# A nanobody against a Bacteroidales nucleotidyltransferase domain

The surface this nanobody covers is a largely helical patch on a nucleotidyltransferase domain from Bacteroidales, where acidic side chains lie among hydrophobic ones. All structures and changes in binding described here are predictions, not measurements.

Target sequence: MNRKELVKRLKYMIKSVAPNSQTILYGSEARGEAKQNSDIDILILVDKDTVSPMEEDVITAPIYDLEIETGTIISPIVMTRKAWEAAKRKTVFYYNVMKDGVLL

Starting nanobody: DVQLVESGGGLVQAGGSLRLSCAASGFTGRTIFSYWGRQAPGKGREWVSGITERRGYTAYASSVKGRFTISRDNAKNTLYLQMNNLKPEDTALYYCARRTREGLEPTIYWGQGTQVTVSS

The predicted pose of the binder on its target:
Amino acid sequence: MNRKELVKRLKYMIKSVAPNSQTILYGSEARGEAKQNSDIDILILVDKDTVSPMEEDVITAPIYDLEIETGTIISPIVMTRKAWEAAKRKTVFYYNVMKDGVLL
Amino acid sequence: DVQLVESGGGLVQAGGSLRLSCAASGFTGRTIFSYWGRQAPGKGREWVSGITERRGYTAYASSVKGRFTISRDNAKNTLYLQMNNLKPEDTALYYCARRTREGLEPTIYWGQGTQVTVSS
Repeated sequence: MNRKELVKRLKYMIKSVAPNSQTILYGSEARGEAKQNSDIDILILVDKDTVSPMEEDVITAPIYDLEIETGTIISPIVMTRKAWEAAKRKTVFYYNVMKDGVLL
Repeated sequence: DVQLVESGGGLVQAGGSLRLSCAASGFTGRTIFSYWGRQAPGKGREWVSGITERRGYTAYASSVKGRFTISRDNAKNTLYLQMNNLKPEDTALYYCARRTREGLEPTIYWGQGTQVTVSS
């Protein structure tokens, strides 16, 4: 499975487990600079006031299964949309995602 | 303190079997998955096999698929690698690793390794 197919599979899998989420690809994959051993960095925004560790697990478990299956490192971050908006212009992470992120 | 301690390595003839164990202790973060890697002398690290914590999904490098089996015993907090039909090219330092999540950043912990030597 090539990296573009993997990203597409991630998009559909995340929509299946979190239908109201928004997923942003960022980092080297989003810039088109990824190498074979580069991480796939994704930010998953959910429309909830809070996300418990258990709720996060439901979303990320199939992603980690896919990481093991493919040997490609996938680095998911799950946040509420509210927390993401509160981080606006306050963190290096926010800046990096907004600089080159691609909505999936 | 966090520890991963491998055991079960040794010298074995080609075609033989070994079972590696990795005992974990002191972990407070949530485990995401565990895996075995190996490093032969003068070579880079090679991922061998992994198992995810939540669903127990397993995967193998093509070089070991069909010969090695990863498993775990959560009651003993121990990861296993059953290695069958061993070949000289399997000679390496075998180490376990555990990917955890503490806050937003995942962390990887490594064991010291156990030597496996396969004679022809």

Residues are numbered sequentially along each chain, not by an antibody scheme. At the start, the binder's I32, F33, W47, T52, Y57 and A59 gather around the target's Y64 and I68. Binder arginines form salt bridges with the target's acids: R30 and R54 with D57, R55 with D65, R99 with E67, and R101 with E56. Each mutant is made from, and compared with, the best design so far, called the parent.

1. R99K and L104F, both in CDR3, are together predicted to strengthen binding. Lysine keeps the salt bridge to the target's E67 but loses arginine's packing against it. F104 reaches the target's I77, on a strand, where leucine had no lasting contact. That hydrophobic contact is a plausible source of the gain, though this mutant cannot separate the two mutations. Both are carried forward.

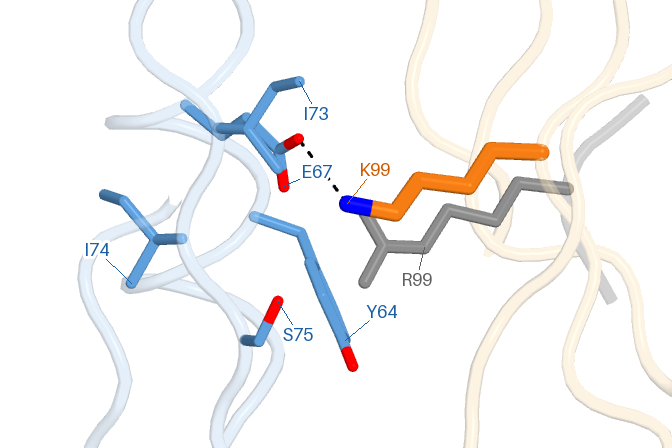
R99K near the target's E67, I74 and S75, with the old side chain gray, the new one orange and target residues blue. In every panel, a dashed line is a polar contact in that particular model; the text goes by what most predictions agree on, which may be fewer bonds.

2. With R55N in CDR2, predicted binding is weaker. Arginine lies against the target's A61 and P62 and pairs with D65, whereas the short, neutral asparagine only grazes D65. The binder's R54 picks up a salt bridge to that acid, but T52 loses its hold on it. Both reach and charge probably matter here, and the parent stays.

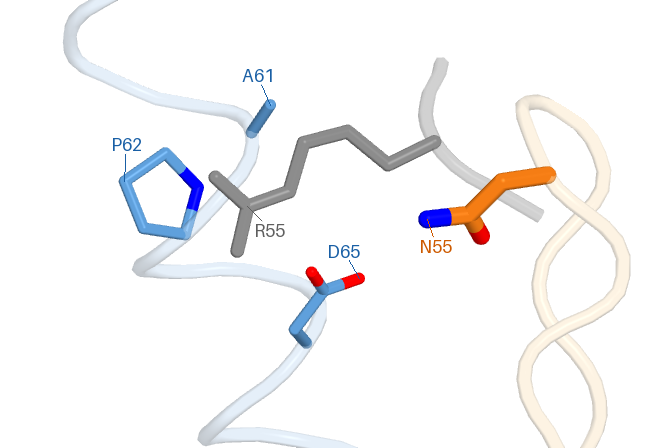
R55N beside the target's A61, P62 and D65.

3. R55M is predicted to weaken binding greatly. Methionine is long and flexible but cannot replace the salt bridge to the target's D65. Lost charge is a reasonable inference, although the mutant cannot be placed reliably on the target, so its contacts are unknown. R55 is kept.

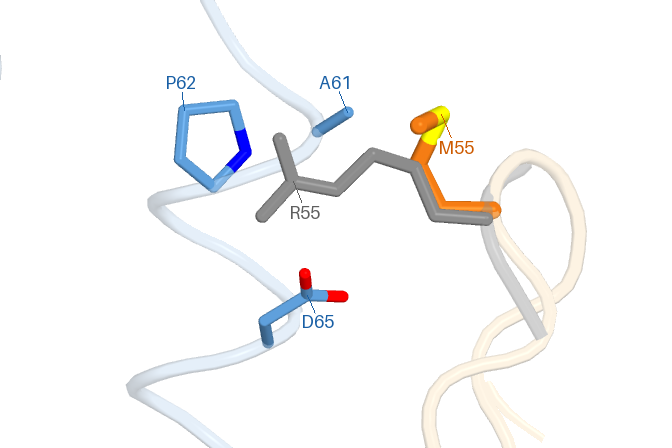
R55M laid onto the parent's pose, with the target's A61, P62 and D65.

4. For F33I in CDR1, with E102D and I108V in CDR3, the predicted effect is positive. Isoleucine retains phenylalanine's packing against the target's E67 and I68 and adds Y64, so a smaller, branched side chain may fit this helix well. Positions 102 and 108 make no stable contact before or after, but their share cannot be ruled out. This mutant becomes the parent.

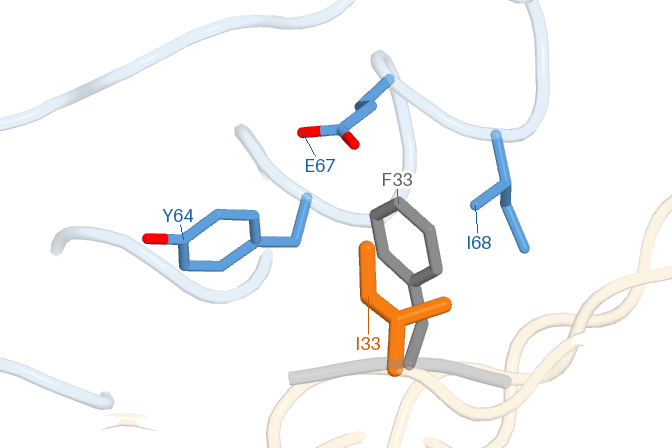
F33I among the target's Y64, E67 and I68.

5. P106F in CDR3 is expected to help. Proline only brushes the target's Y64, while phenylalanine rests against Y64, S75, P76 and I77. The broad ring appears to cover the junction of helix and strand. The binder's K99 also gains packing against E67 and a hydrogen bond to the I74 backbone, and R54 gains a salt bridge to D57. The mutation is adopted.

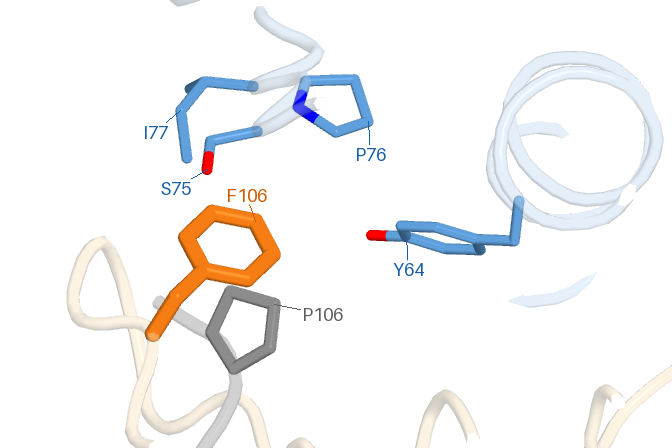
P106F with the target's Y64, S75, P76 and I77.

6. T31I in CDR1 leaves predicted binding about the same. Neither side chain makes a lasting contact with the target, so the added hydrophobic surface presumably has nothing to cover. The parent keeps T31.

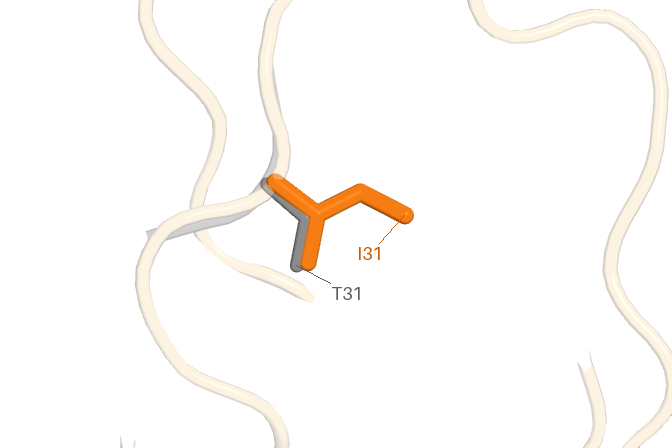
T31I, with no target residue near enough to be drawn.

7. The predicted effect of F104Y in CDR3 is neutral. In the current parent, F104 touches the target's I77, M79 and F93, and tyrosine keeps I77 and M79. Either ring seems to serve on this hydrophobic patch, with no evident benefit from the hydroxyl. F104 stays.

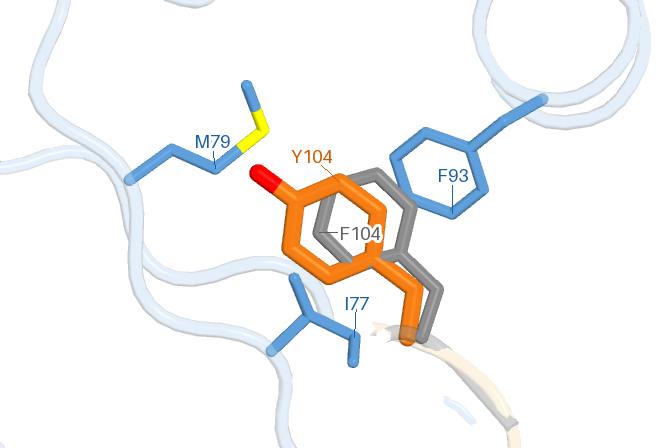
F104Y beside the target's I77, M79 and F93.

8. R101Y in CDR3 makes little difference to predicted binding. The salt bridge to the target's E56 gives way to glancing contacts with E56 and I77. The binder also loses packing from K99 to E67 and from F104 to I77 and M79. The contacts do not explain why these losses cost so little. The parent is unchanged.

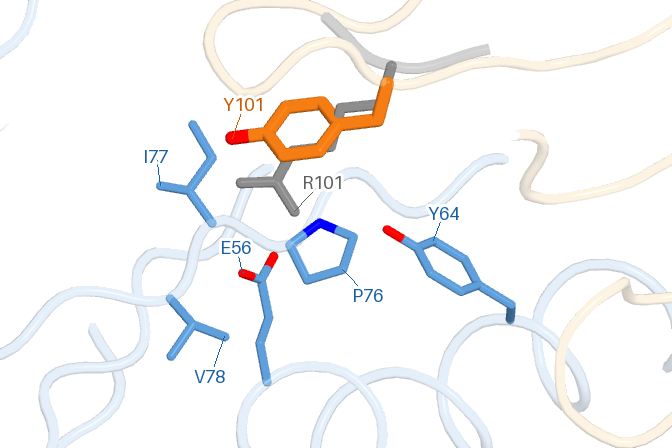
R101Y near the target's E56, Y64 and I77.

9. R54N in CDR2 is expected neither to help nor to hurt. Arginine packs against the target's D57 and A61 and pairs with D57, while asparagine hardly reaches either. The binder's Y57 gains a hydrogen bond to E69, as T52 loses contact with D65 and R55 with P62. The R54 bridge may be dispensable because the binder's R30 also pairs with D57. The mutation is not kept.

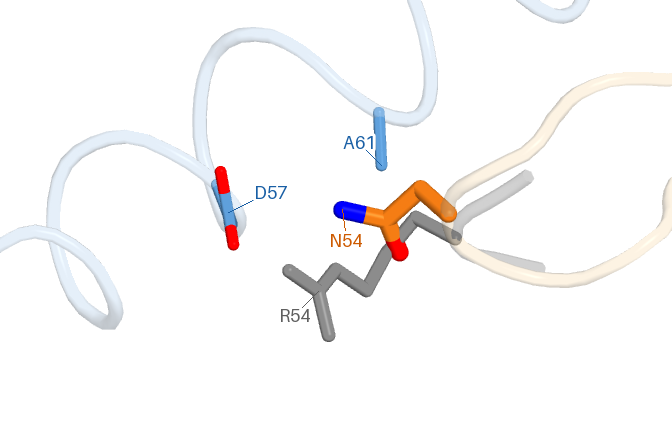
R54N with the target's D57 and A61.

10. With K99Y in CDR3, predicted binding is much weaker. Lysine packs and pairs with the target's E67 and donates a hydrogen bond to the I74 backbone, whereas tyrosine holds no stable contact. The binder shifts, and its I33 and F106 both lose the target's Y64. A rigid, neutral ring seems unsuited to a site that offers negative charge. The parent stands.

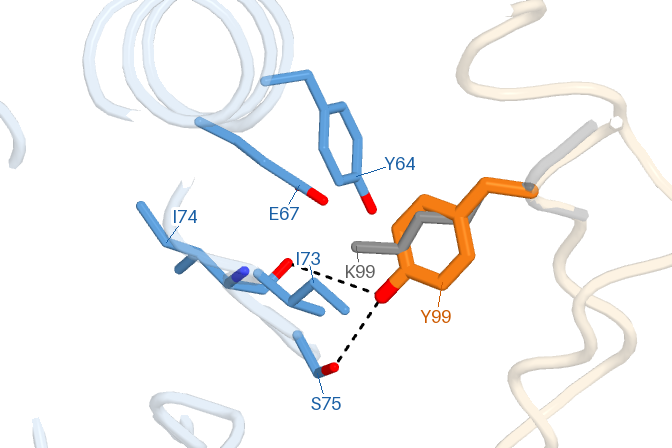
K99Y near the target's Y64, E67 and I74.

11. T52Q and R55Y in CDR2, with G103A in CDR3, are expected to hurt. Q52 still touches the target's Y64 and I68 but loses threonine's packing and hydrogen bond with D65. Y55 keeps A61 but gives up P62 and the D65 salt bridge. Position 103 skims I77 either way. Releasing D65 probably outweighs the contacts gained elsewhere, though no single mutation can be blamed. None is carried forward.

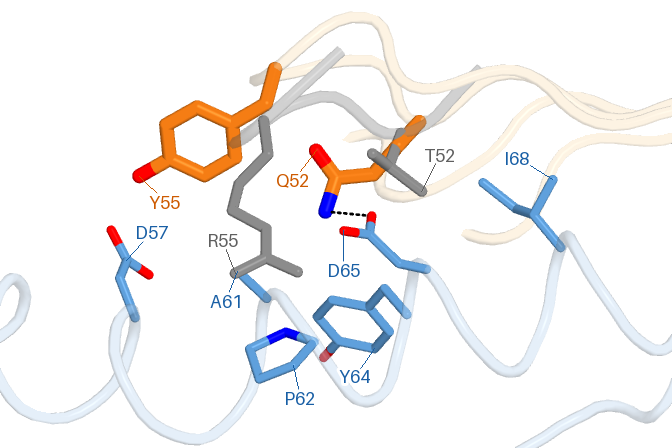
T52Q and R55Y with the target's A61, P62, Y64, D65 and I68.

12. I33L in CDR1 has essentially no predicted effect. Leucine keeps the target's E67 and I68 but loses Y64, and the binder's R54 slips off A61. The position seems to accept either aliphatic shape, which cautions against crediting mutant 4 to the Y64 contact alone. I33 remains.

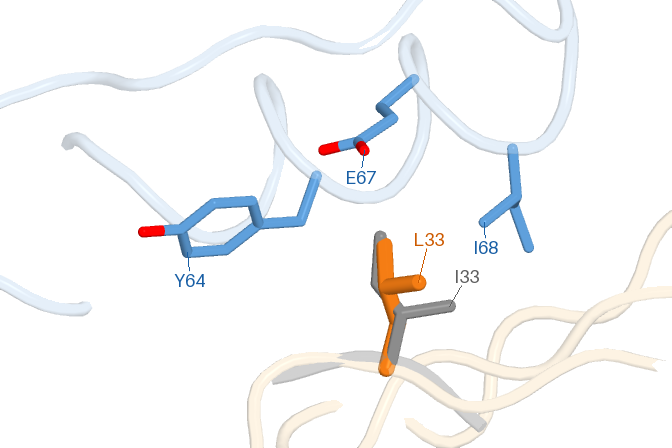
I33L among the target's Y64, E67 and I68.

13. K99R, which restores the starting residue in CDR3, is predicted to strengthen binding. Arginine keeps lysine's contacts with the target's E67 and I74 and adds a hydrogen bond to S75, probably because its guanidinium group can reach several acceptors at once. This suggests that L104F drove the gain in mutant 1, although the surrounding loop has since changed. R99 joins the parent.

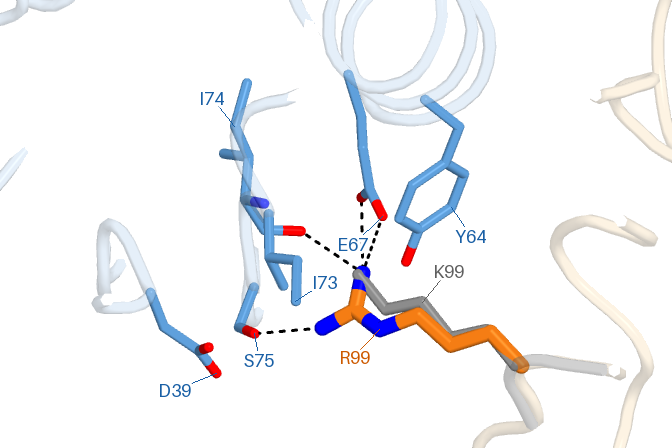
K99R near the target's D39, E67, I74 and S75.

14. For R99K, R101K and F106N, all in CDR3, the predicted effect is strongly negative. K99 loses packing against the target's E67 and the bond to S75, while K101 preserves the E56 salt bridge. The small, polar N106 only grazes Y64, S75 and P76, and the binder's F104 loses F93. Mutants 5 and 13 point to positions 106 and 99 as the likely causes. The parent is retained.

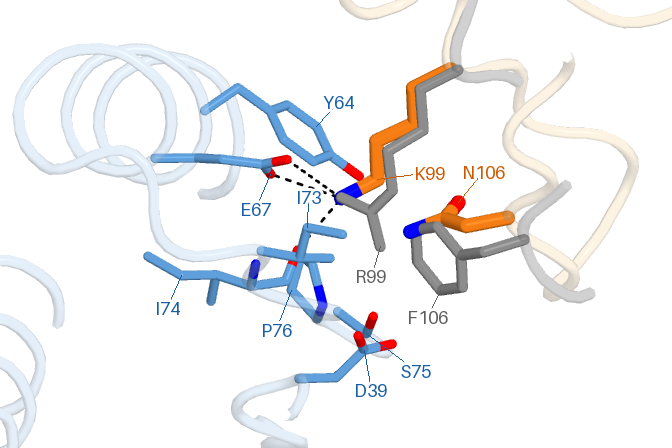
R99K and F106N with the target's Y64, E67, I74, S75 and P76.

15. T52P in CDR2 and R99Y in CDR3 are together expected to hurt badly. No dependable bound arrangement emerges, so any explanation rests on the parent's contacts. Proline lacks the hydroxyl that bonds to the target's D65, and tyrosine cannot form a salt bridge with E67. Given mutant 10, the tyrosine alone might account for the loss. Both mutations are dropped.

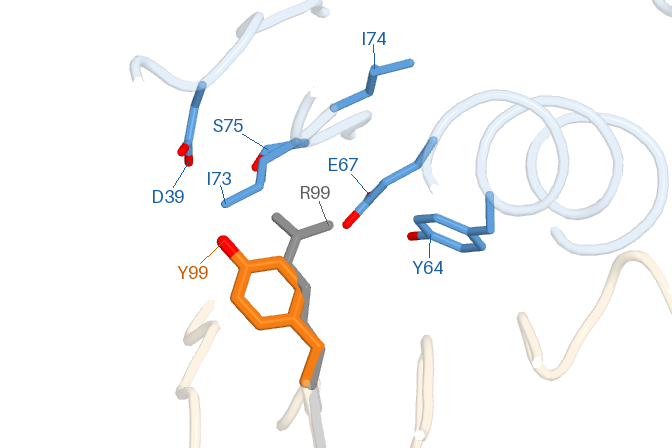
R99Y laid onto the parent's pose, near the target's E67, I74 and S75.

16. With G50R and Y57F in CDR2 and R101K in CDR3, predicted binding is far weaker. Where glycine only brushes the target's I68, R50 packs against it, pairs with D65 and bonds to the A61 backbone. However, F57 loses tyrosine's contacts with D65, I68 and E69, and K101 scarcely reaches E56. The binder shifts, parting its R30 from D57 and its I33 from E67 and I68. Bulk at position 50 may force that move, but it is not tested alone. The parent stays.

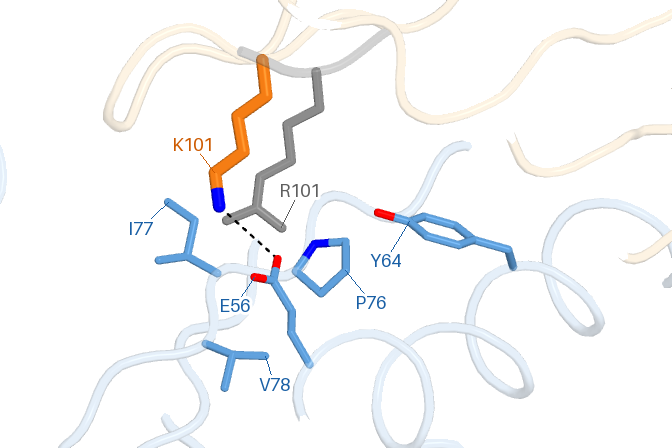
R101K near the target's E56, Y64 and I77.

The best design is mutant 13, which carries F33I, E102D, L104F, P106F and I108V relative to the start. Its predicted binding is far stronger than the starting nanobody's, and its interface is modelled with confidence.

Final nanobody: DVQLVESGGGLVQAGGSLRLSCAASGFTGRTIISYWGRQAPGKGREWVSGITERRGYTAYASSVKGRFTISRDNAKNTLYLQMNNLKPEDTALYYCARRTRDGFEFTVYWGQGTQVTVSS

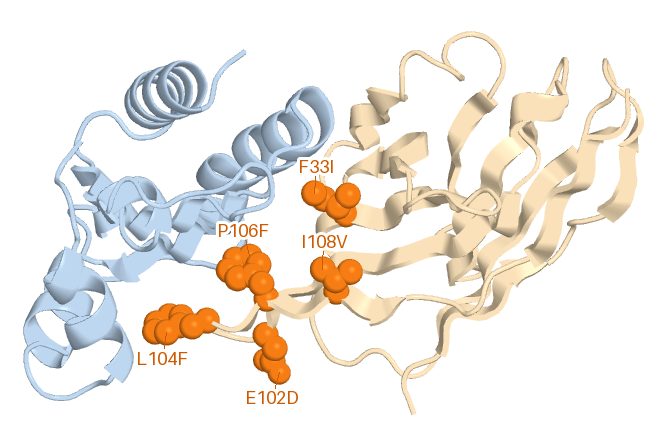
The final complex, with the target pale blue, the binder pale orange and side chains that differ from the start as orange spheres.

On this target, the predictions favor long, positively charged side chains at binder positions 55 and 99. R55 pairs with the target's D65, supported by the binder's T52. At 99, arginine is preferred to lysine when compared directly, linking the target's E67 to I74 and S75. The arginines at 54 and 101 seem less important, since each can be replaced with little predicted change.

The predictions also favor hydrophobic cover across helix and strand. That means phenylalanine at 106 between the target's Y64 and I77, probably an aromatic ring at 104 over I77, and isoleucine or leucine at 33 against E67 and I68. They argue against neutral replacements at 55 and tyrosine at 99. Less certainly, because the evidence comes from combined mutations, they disfavor a small polar residue at 106, a bulky one at 50, and replacing T52 or Y57.